Target, A-type ATP synthase subunit C (atpC) from Archaeoglobus fulgidus: MITMIYKGNRAAWAYIVARTKVMKSRLLKPEDFRKLLNMEFDEIVRYIGETEYKKEIDELGYKFTGPRLLDHALYANLARTYRKLIEVSFGASKFLIMKYLEKWDVWNIINIIRGKMANVQPEVVDDILVPAGERDMDFWKTLLVKDIEEIVKSFEGTPYYEPLSKIGSEDMSKIEDGLYKVYYRELLKLNPSDFAMKLFLDFIKMEIDIRNVKTLLRLKAEDATPDEIMECTIPGGYELTEEELRKLAAMPIDEMIKALEGYWFWNDVQIEGKEVAAVEIEFDKVWIKTISKRASNYPLSILPVLQYIVLKKVEVDNLRVLGWGKYYGLPSEEIERQMVIL

Starting nanobody binder, numbered sequentially along its chain: QVQLQESGGGLVQAGGSLRLSCTTSGRTFSSYAFSWFRQAPGEEREFVGAISRSGGSTYYADSVKGRFTISRDNAKNTFYLQMNSLKTEDTAVYYCAAKTYRYLTGYSQYDYWGQGTQVTVSS

Predicted complex (target, then binder):
Amino acid sequence: MITMIYKGNRAAWAYIVARTKVMKSRLLKPEDFRKLLNMEFDEIVRYIGETEYKKEIDELGYKFTGPRLLDHALYANLARTYRKLIEVSFGASKFLIMKYLEKWDVWNIINIIRGKMANVQPEVVDDILVPAGERDMDFWKTLLVKDIEEIVKSFEGTPYYEPLSKIGSEDMSKIEDGLYKVYYRELLKLNPSDFAMKLFLDFIKMEIDIRNVKTLLRLKAEDATPDEIMECTIPGGYELTEEELRKLAAMPIDEMIKALEGYWFWNDVQIEGKEVAAVEIEFDKVWIKTISKRASNYPLSILPVLQYIVLKKVEVDNLRVLGWGKYYGLPSEEIERQMVIL
Amino acid sequence: QVQLQESGGGLVQAGGSLRLSCTTSGRTFSSYAFSWFRQAPGEEREFVGAISRSGGSTYYADSVKGRFTISRDNAKNTFYLQMNSLKTEDTAVYYCAAKTYRYLTGYSQYDYWGQGTQVTVSS
């Protein structure tokens, strides 16, 4: 049933795009963030309690305070928003939305396991879980009380079992990379049978490029070997193919940076004199600009929906950086440098 | 890839001083912001202080401000917590933490943790 409507009919996409535009209109704007940057932590919580986050702040406010209230409210709202998007979608749009949002299972797995390894209280990990896919919050809460061996067993019969089975014999960072490799590999198996599926797959491949250029630059700055770099990258990029990545990883960093200027994501990027974190934020901005332009060019497609999914997460990330930064007493300038605002 | 190892914990009398160290694998240190947390038995893990990725900014919880100092030495890939004027309520396991950029689009404030080092302040 789901695959039968991939003919690229613009009218078939009009419903989900219209619903998405309403949801997108409720996103915080750059001027909202400029106001928030001048607030203290408690003021920020009160401000977002009068926005789309009201429901979560009201429901959680009697139980949580401080940064835990913020984290729980932000991620609960993210999950509710994503589930709402699935709920109002149908056919091809629902299939693609659900496939894309499965990345949040990877997010939940990684955070649960890291919390276990670091002896972080389960309640703190619970604050940042995002039950955005087929598995509900009860499933994830059950994992919070299991040991790592039991968690791995819970994924038997899924593609995620293979990387998870290596916990204890591999670095955790390699396990995490393995999980994202599985997620993207399964997406890239989808057949580009029509224009609508091609738009989705190109989006995925470009997202892989953004992830990989950030990995490449970070690891080169850390003097990683080409083999170490290749282990950490995701196959299947749009222009950063495995062959291109091997060539770049083998170059001295100055030569590599010049070579990167020829790729789709290199548009007015300035990396000289910048920390790795600042460079990564530049590529996040490039990604947002790119998906926004492509969504504008194909307004009756999956792209406006994927754009919204990405923009909502960016807003949650910005609010978290802002709230925790203010709680810790960081200067507003330092907080702003860590945010992605266009 | 990021391995964090705390050291320098121990038993100290109230009013005394102690210096904690957190060492990372050599080539990853400059990529992370770092923080110290502590956890007393039966309590939640509590923020102590943080240092920015560049090392230009440090931040402290009110309970330790003026007594504790955070610094980093990029040449030694080491991140320090100098604790002065210690009080019995500073007794806890102290953890260092680092944020990584490997997660897709996610902000994960403290992705990697060390194993912790015990600090005991006797009266």
């Amino acid at each position: 049933m789901i695959t039968m409507i991939y003919k690229g009919n613009r009218a078939a996409w009009a419903y989900i795009v219209a619903r998405t535009k309403v949801m997108k209109s409720r996103l915080l704007k750059p001027e909202d963030f400029r106001k928030l940057l001048n607030m203290e932590f408690d003021e920020i919580v009160r401000y977002i309690g009068e926005t789309e986050y009201k429901k979560e702040i009201d429901e959680l406010g009697y139980k949580f305070t401080g940064p835990r209230l913020l984290d729980h409210a932000l991620y609960a709202n993210l999950a509710r928003t994503y589930r709402k998007l699935i709920e109002v979608s149908f056919g091809a749009s629902k299939f693609l939305i659900m496939k894309y949002l499965e990345k949040w299972d990877v997010w939940n797995i990684i955070n649960i396991i890291r919390g276990k390894m670091a002896n972080v209280q389960p309640e703190v990990v619970d604050d940042i879980l995002v039950p955005a896919g087929e598995r509900d919050m009860d499933f994830w809460k059950t994992l919070l009380v299991k040991d790592i061996e039991e968690i791995v067993k819970s994924f038997e019969g899924t593609p995620y079992y293979e990387p998870l089975s290596k916990i204890g014999s591999e670095d955790m960072s390699k396990i995490e990379d393995g999980l994202y490799k599985v997620y993207y590999r399964e997406l890239l198996k989808l057949n580009p049978s029509d224009f609508a599926m091609k738009l989705f797959l190109d989006f995925i491949k470009m997202e892989i490029d953004i992830r990989n250029v950030k990995t490449l630059l970070r690891l080169k700055a850390e003097d990683a070997t080409p083999d170490e770099i290749m282990e950490c990258t995701i196959p299947g990029g749009y222009e950063l193919t495995e062959e291109e990545l091997r060539k770049l990883a083998a170059m001295p960093i100055d030569e590599m940076i010049k070579a990167l200027e020829g790729y789709w994501f290199w548009n007015d990027v300035q990396i000289e004199g910048k920390e790795v974190a600042a460079v990564e934020i530049e590529f996040d901005k490039v990604w947002i600009k790119t998906i926004s332009k492509r969504a504008s060019n194909y307004p009756l497609s999956i792209l406006p929906v994927l754009q919204y999914i990405v923009l909502k997460k960016v807003e949650v990330d910005n609010l978290r950086v802002l709230g925790w930064g203010k709680y810790y007493g960081l200067p507003s300038e330092e907080i702003e440098r860590q945010m992605v605002i266009l | 890839q990021v391995q964090l190892q705390e050291s320098g914990g121990g038993l100290v009398q109230a009013g005394g001083s102690l210096r904690l160290s957190c060492t990372t694998s050599g080539r990853t240190f400059s990529s992370y912001a770092f923080s110290w947390f502590r956890q007393a038995p039966g309590e939640e893990r509590e923020f102590v202080g943080a240092i920015s990725r560049s090392g230009g900014s440090t931040y402290y919880a009110d309970s330790v401000k003026g007594r504790f100092t955070i610094s980093r030495d990029n040449a030694k890939n080491t991140f320090y917590l100098q604790m002065n004027s210690l009080k019995t309520e500073d007794t806890a396991v102290y953890y260092c933490a680092a944020k990584t950029y490997r997660y897709l689009t996610g902000y994960s404030q403290y992705d990697y943790w060390g194993q912790g080092t015990q600090v005991t302040v006797s009266s």

All structures and outcomes here are computed predictions, and none comes from an experiment.

## Mutant 1

Problem: Does Arg53Ser + Ser57Arg + Gln109Glu raise, lower or preserve the starting binder's predicted binding?

Solution: It raises it greatly. The starting binder has no reliable pose, whereas now CDR2 residues Ser53 and Arg57 meet target Glu275 with a hydrogen bond and a salt bridge, respectively. In CDR3, Glu109 pairs with target Arg320. Complementary charges plausibly anchor both loops, although binder Arg57 also lies near the positive target Arg337. This mutant becomes the template, the design on which further substitutions are made.

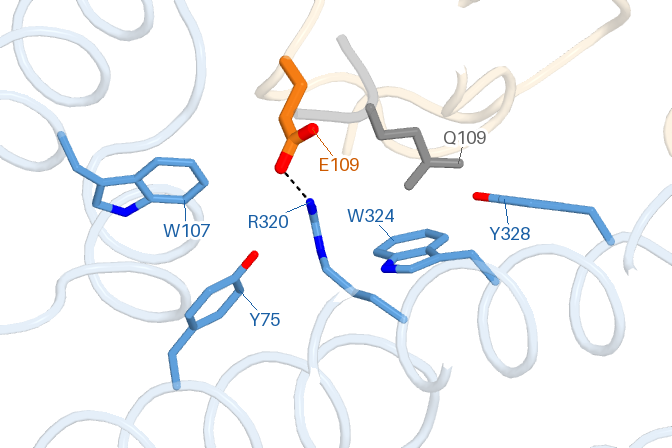
Gln109Glu is shown with the old side chain gray, the new one orange, and target residues including Trp107 and Arg320 blue. Dashes in these pictures mark polar contacts in a single prediction; some don't hold up in repeat predictions, and the text doesn't count them.

## Mutant 2

Problem: Is Tyr59Lys + Thr105Ser + Tyr107Phe predicted to bind better or worse than the template?

Solution: Far worse, with no dependable pose. In the template, binder Tyr59 touches target Leu330 and hydrogen-bonds to Glu334. Binder Thr105 rests against target Trp324, Tyr328 and Leu330, and binder Tyr107 against target Val120 and Val124. Disturbing any of this largely hydrophobic packing could be responsible.

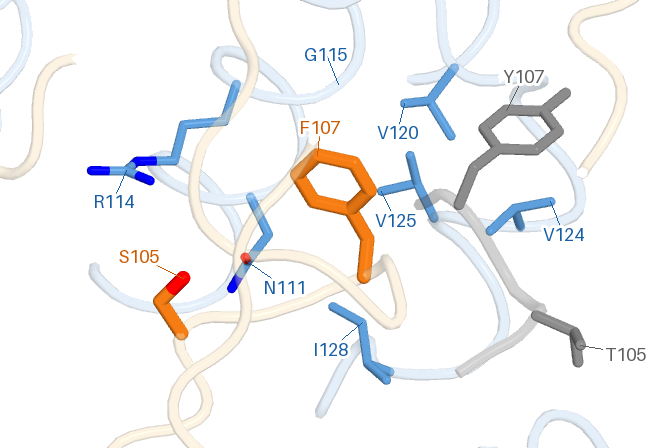
Tyr107Phe + Thr105Ser, with the old binder overlaid on the new pose, appears beside target Val120 and Val124.

## Mutant 3

Problem: What is Tyr59Asn + Thr100Tyr + Tyr103Ser likely to do to binding?

Solution: It is predicted to diminish it sharply, leaving no credible pose. Small polar groups replace the rings of binder Tyr59, by target Leu330, and binder Tyr103, by target Asp317 and Val321. Meanwhile, binder Thr100 grows much larger where it meets target Arg218. Lost packing and crowding are both possible causes.

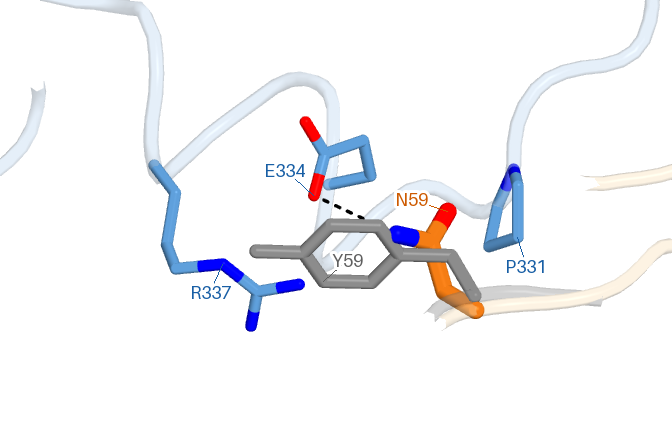
Tyr59Asn, with the old binder overlaid on the new pose, appears beside target Pro331 and Glu334.

## Mutant 4

Problem: If you try Tyr103His + Thr105Ser + Gly106Pro, what binding prediction do you anticipate?

Solution: Probably a decline. Binder His103 keeps none of tyrosine's hydrogen bonds to target Asp317, and binder Ser105 only grazes target Arg320. Binder Pro106 reaches target Trp324, but the pose shifts and the salt bridges to target Arg68 and Arg320 disappear. The template stands.

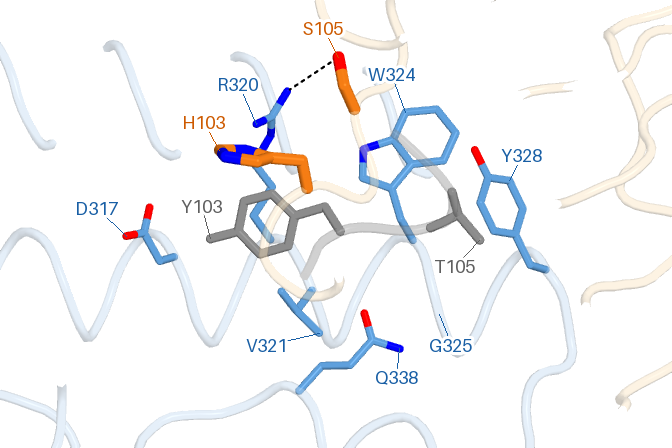
Tyr103His + Thr105Ser is drawn with target Asp317, Arg320 and Trp324.

## Mutant 5

Problem: Indicate whether Leu104Phe raises, lowers or preserves predicted binding.

Solution: It raises it greatly. Leucine at this CDR3 position only brushes target Gln338. Phenylalanine nestles among target Leu330, Glu334, Ile335 and Gln338, and its backbone hydrogen-bonds to that glutamine. The ring seems to fill a partly hydrophobic patch and reseat the loop: binder Tyr101 gains target Ile281, while binder Thr105 gives up some packing. This mutant becomes the template.

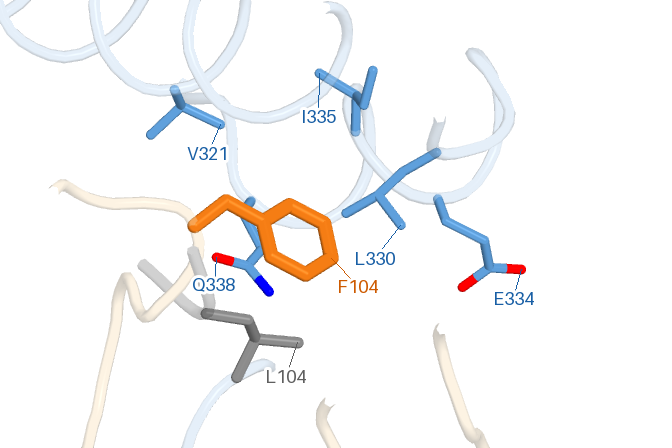
Leu104Phe is drawn with target Leu330, Ile335 and Gln338.

## Mutant 6

Problem: Does Arg27Val + Ser31Tyr + Tyr107Leu leave predicted binding better or worse than the template's?

Solution: Far worse, and the pose becomes uncertain. In the template's CDR1, Arg27 forms a salt bridge and Ser31 a hydrogen bond with target Glu222. Valine cannot pair with that charge, and tyrosine may be too bulky for serine's place. Replacing binder Tyr107, which lies against target Val120 and Val124, may also contribute.

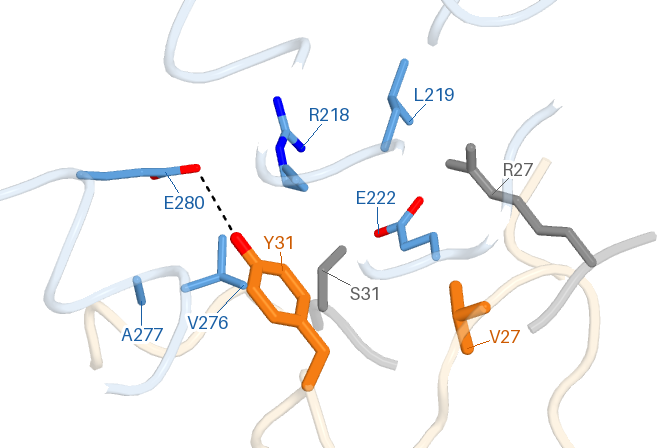
Ser31Tyr + Arg27Val is drawn with target Arg218, Glu222 and Val276.

## Mutant 7

Problem: What is Ser30Phe + Arg102Gln + Glu109Ile likely to do to binding?

Solution: A large loss is predicted. Binder Gln102 lacks arginine's salt bridge to target Asp317, and binder Ile109 trades the bridge to target Arg320 for contact with target Trp107, Ile110 and Asn111. Binder Phe30 loses serine's hydrogen bond to the backbone of target Ala221. The new packing apparently cannot repay these polar losses.

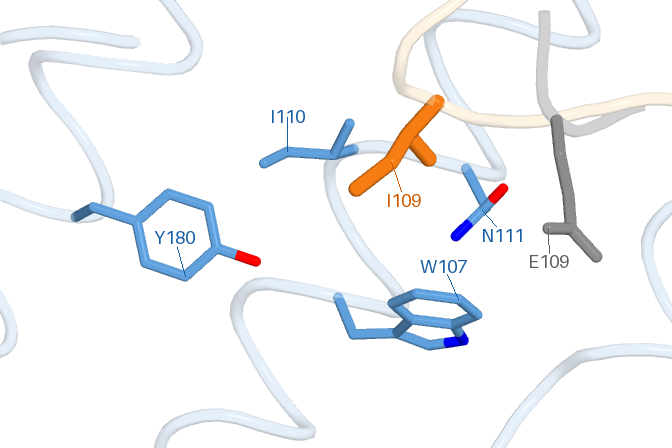
Glu109Ile, with the old binder overlaid on the new pose, appears beside target Trp107, Ile110 and Asn111.

## Mutant 8

Problem: What binding prediction do you anticipate for Tyr59Asn + Phe104Leu + Glu109Gln?

Solution: A steep decline, with no settled pose. Phe104Leu undoes the substitution of mutant 5, Tyr59Asn removes another ring from target Leu330, and Glu109Gln neutralizes the partner of target Arg320. Their separate costs cannot be told apart.

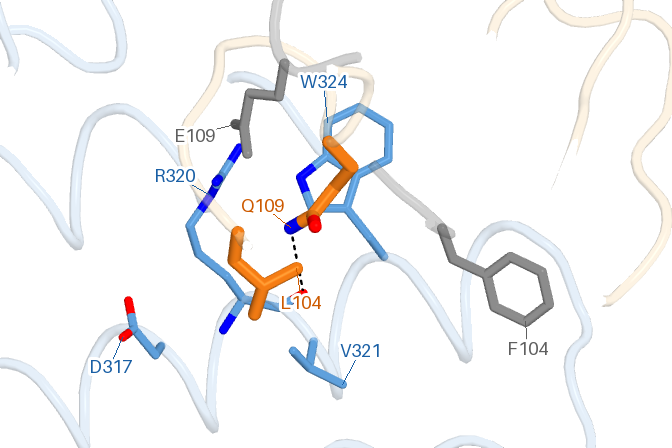
Phe104Leu + Glu109Gln, with the old binder overlaid on the new pose, appears beside target Arg320 and Val321.

## Mutant 9

Problem: Does Tyr103Trp + Phe104Leu + Ser108Thr raise, lower or preserve predicted binding?

Solution: It raises it slightly. Binder Trp103 keeps tyrosine's hold on target Gln338 and extends to Leu330 and Glu334. Binder Leu104 now lies among target Val321, Gly325, Tyr328, Leu330, Ile335 and Gln338, suggesting that leucine can serve here when its neighbors change too. Binder Thr108, a methyl group larger than serine, touches target Val124 as well as Val120. This is the new template.

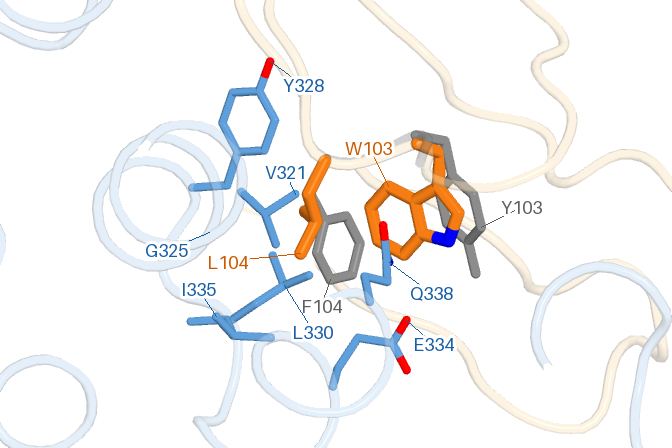
Phe104Leu + Tyr103Trp is drawn with target Tyr328, Leu330 and Gln338.

## Mutant 10

Problem: Is Phe34Met + Thr108Ser + Glu109Gln predicted to bind better or worse than the template?

Solution: Worse. Binder Ser108 lets go of target Val120 and Val124. Binder Gln109 still touches target Trp107 but cannot form the salt bridge to target Arg320. Either loss could matter. Binder position 34 has no lasting target contact before or after, so contacts do not reveal its role.

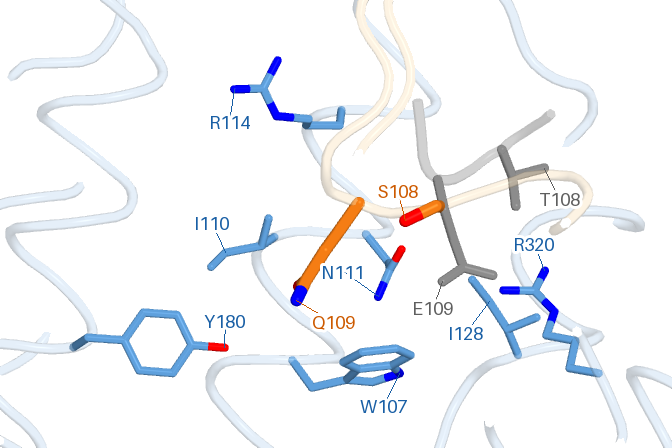
Glu109Gln + Thr108Ser is drawn with target Trp107, Asn111 and Arg320.

## Mutant 11

Problem: What is Gly106Ser + Thr108Ser likely to do to binding?

Solution: It is expected to diminish it. Binder Ser106 meets target Trp324 more fully than glycine does, but binder Ser108 only skims the target valines that threonine rests against. The missing methyl group is a plausible cause, as is the loss of glycine's backbone freedom.

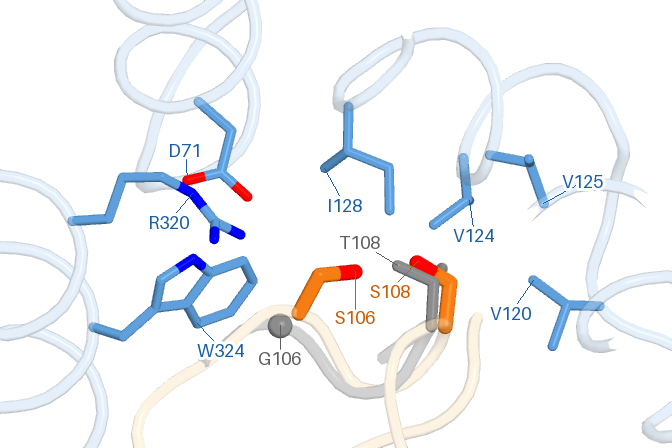
Thr108Ser + Gly106Ser is drawn with target Val120, Val124 and Trp324.

## Mutant 12

Problem: If you try Arg27Phe + Thr108Ser + Glu109Gln, what binding prediction do you anticipate?

Solution: A large decline. Binder Phe27 forfeits the salt bridge to target Glu222, while binder Ser108 and Gln109 make only glancing contacts. Mutant 10 shares those last two substitutions and suffers less, which suggests that binder Arg27 matters.

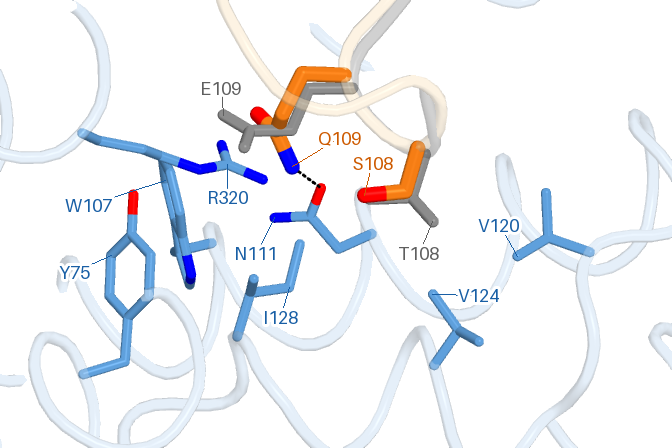
Glu109Gln + Thr108Ser is drawn with target Val120, Ile128 and Arg320.

## Mutant 13

Problem: Indicate whether Ser52Tyr + Thr105Val + Thr108Glu raises, lowers or preserves predicted binding.

Solution: It lowers it greatly, and no trustworthy pose emerges. Binder Ser52 hydrogen-bonds to target Glu275 in the template, where tyrosine may not fit. Thr108Glu brings a charge to target Val120 and Val124, probably a poor match. Binder Thr105 bonds to target Tyr328 through its backbone, which valine could also do.

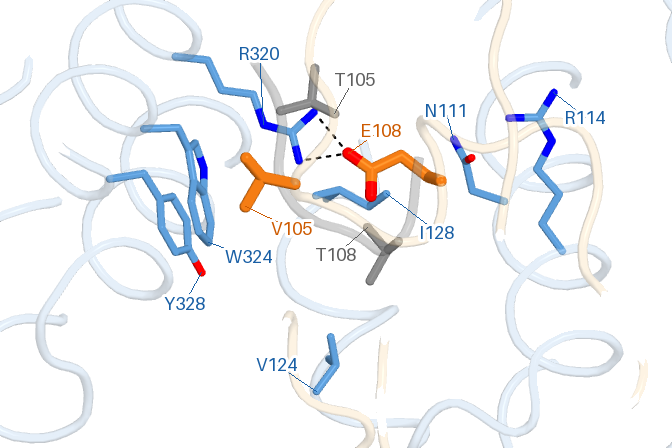
Thr108Glu + Thr105Val is drawn with target Val124, Ile128 and Tyr328.

## Mutant 14

Problem: Does Ala33Val + Thr105Val + Tyr107Pro leave predicted binding better or worse than the template's?

Solution: Slightly better. Binder Pro107 leans on target Trp324, whereas tyrosine touches target Val120. Binder Thr108 moves from target Val124 to Val125 and Ile128, and the backbone of binder Asp111 gains a hydrogen bond to target Arg114. Binder Val105 keeps the backbone bond to target Tyr328, and binder Val33 makes no steady contact. Proline may stiffen the loop helpfully, though its effect is not isolated. This mutant becomes the template.

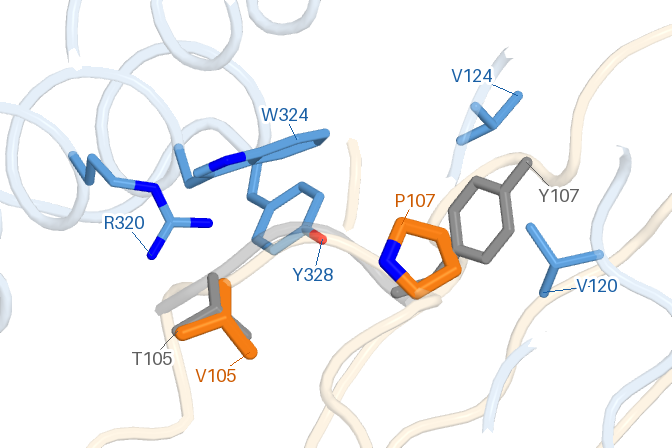
Thr105Val + Tyr107Pro is drawn with target Val120, Trp324 and Tyr328.

## Mutant 15

Problem: What is Val33Ala + Thr100Pro + Val105Thr likely to do to binding?

Solution: It is predicted to diminish it. Binder Pro100 has only a light touch on target Arg218, where threonine sits snugly, and the binder's backbone bonds from Ser54 to target Glu275 and from Asp111 to target Arg114 vanish. Binder Thr105 retains its bond to target Tyr328. Proline may distort the start of CDR3, but the two reversions could also contribute.

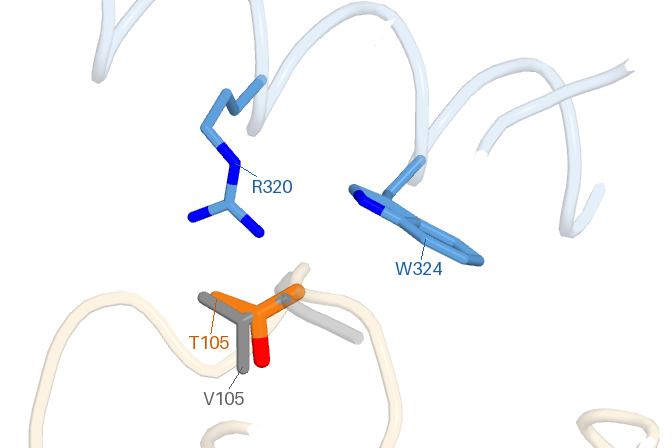
Val105Thr is drawn with target Arg320 and Trp324.

## Design lessons

The best design overall is mutant 14, which builds on mutants 1, 5 and 9 and is predicted to bind far better than the start.

Its sequence: QVQLQESGGGLVQAGGSLRLSCTTSGRTFSSYVFSWFRQAPGEEREFVGAISSSGGRTYYADSVKGRFTISRDNAKNTFYLQMNSLKTEDTAVYYCAAKTYRWLVGPTEYDYWGQGTQVTVSS

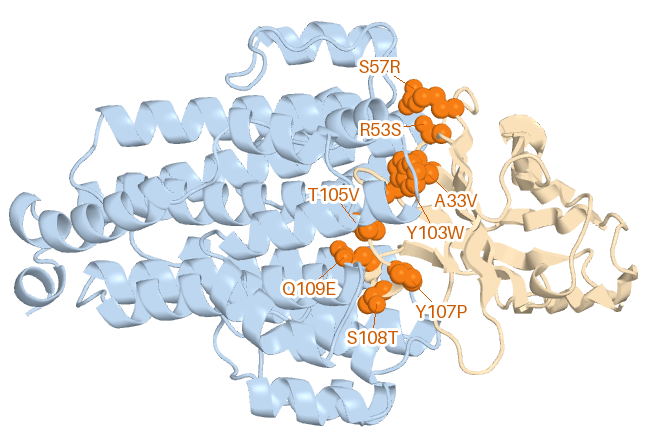
The final complex shows the target in pale blue, the binder in pale orange, and side chains that differ from the start as orange spheres.

The predictions favor a CDR3 with a hydrophobic center flanked by charges. Binder Trp103 and Leu104 cover the surface around target Leu330 and make backbone bonds to target Gln338; beside binder Tyr103, phenylalanine is preferred at 104. Binder Pro107 meets target Trp324, and binder Thr108 suits the aliphatic patch around target Val125. On either side, binder Arg102 pairs with target Asp317, and binder Glu109 with target Arg320.

In the other loops, they favor binder Arg27 and Ser31 at target Glu222, small hydrogen-bonding serines at binder positions 52 to 54 around target Glu275, and binder Tyr59 against target Leu330 and Glu334.

Most of this evidence comes from combined substitutions. Within that limit, the predictions argue against removing the binder's salt bridges, replacing its Tyr59 or Thr100, shrinking or charging its Thr108, and putting bulky rings in place of its Ser30, Ser31 or Ser52.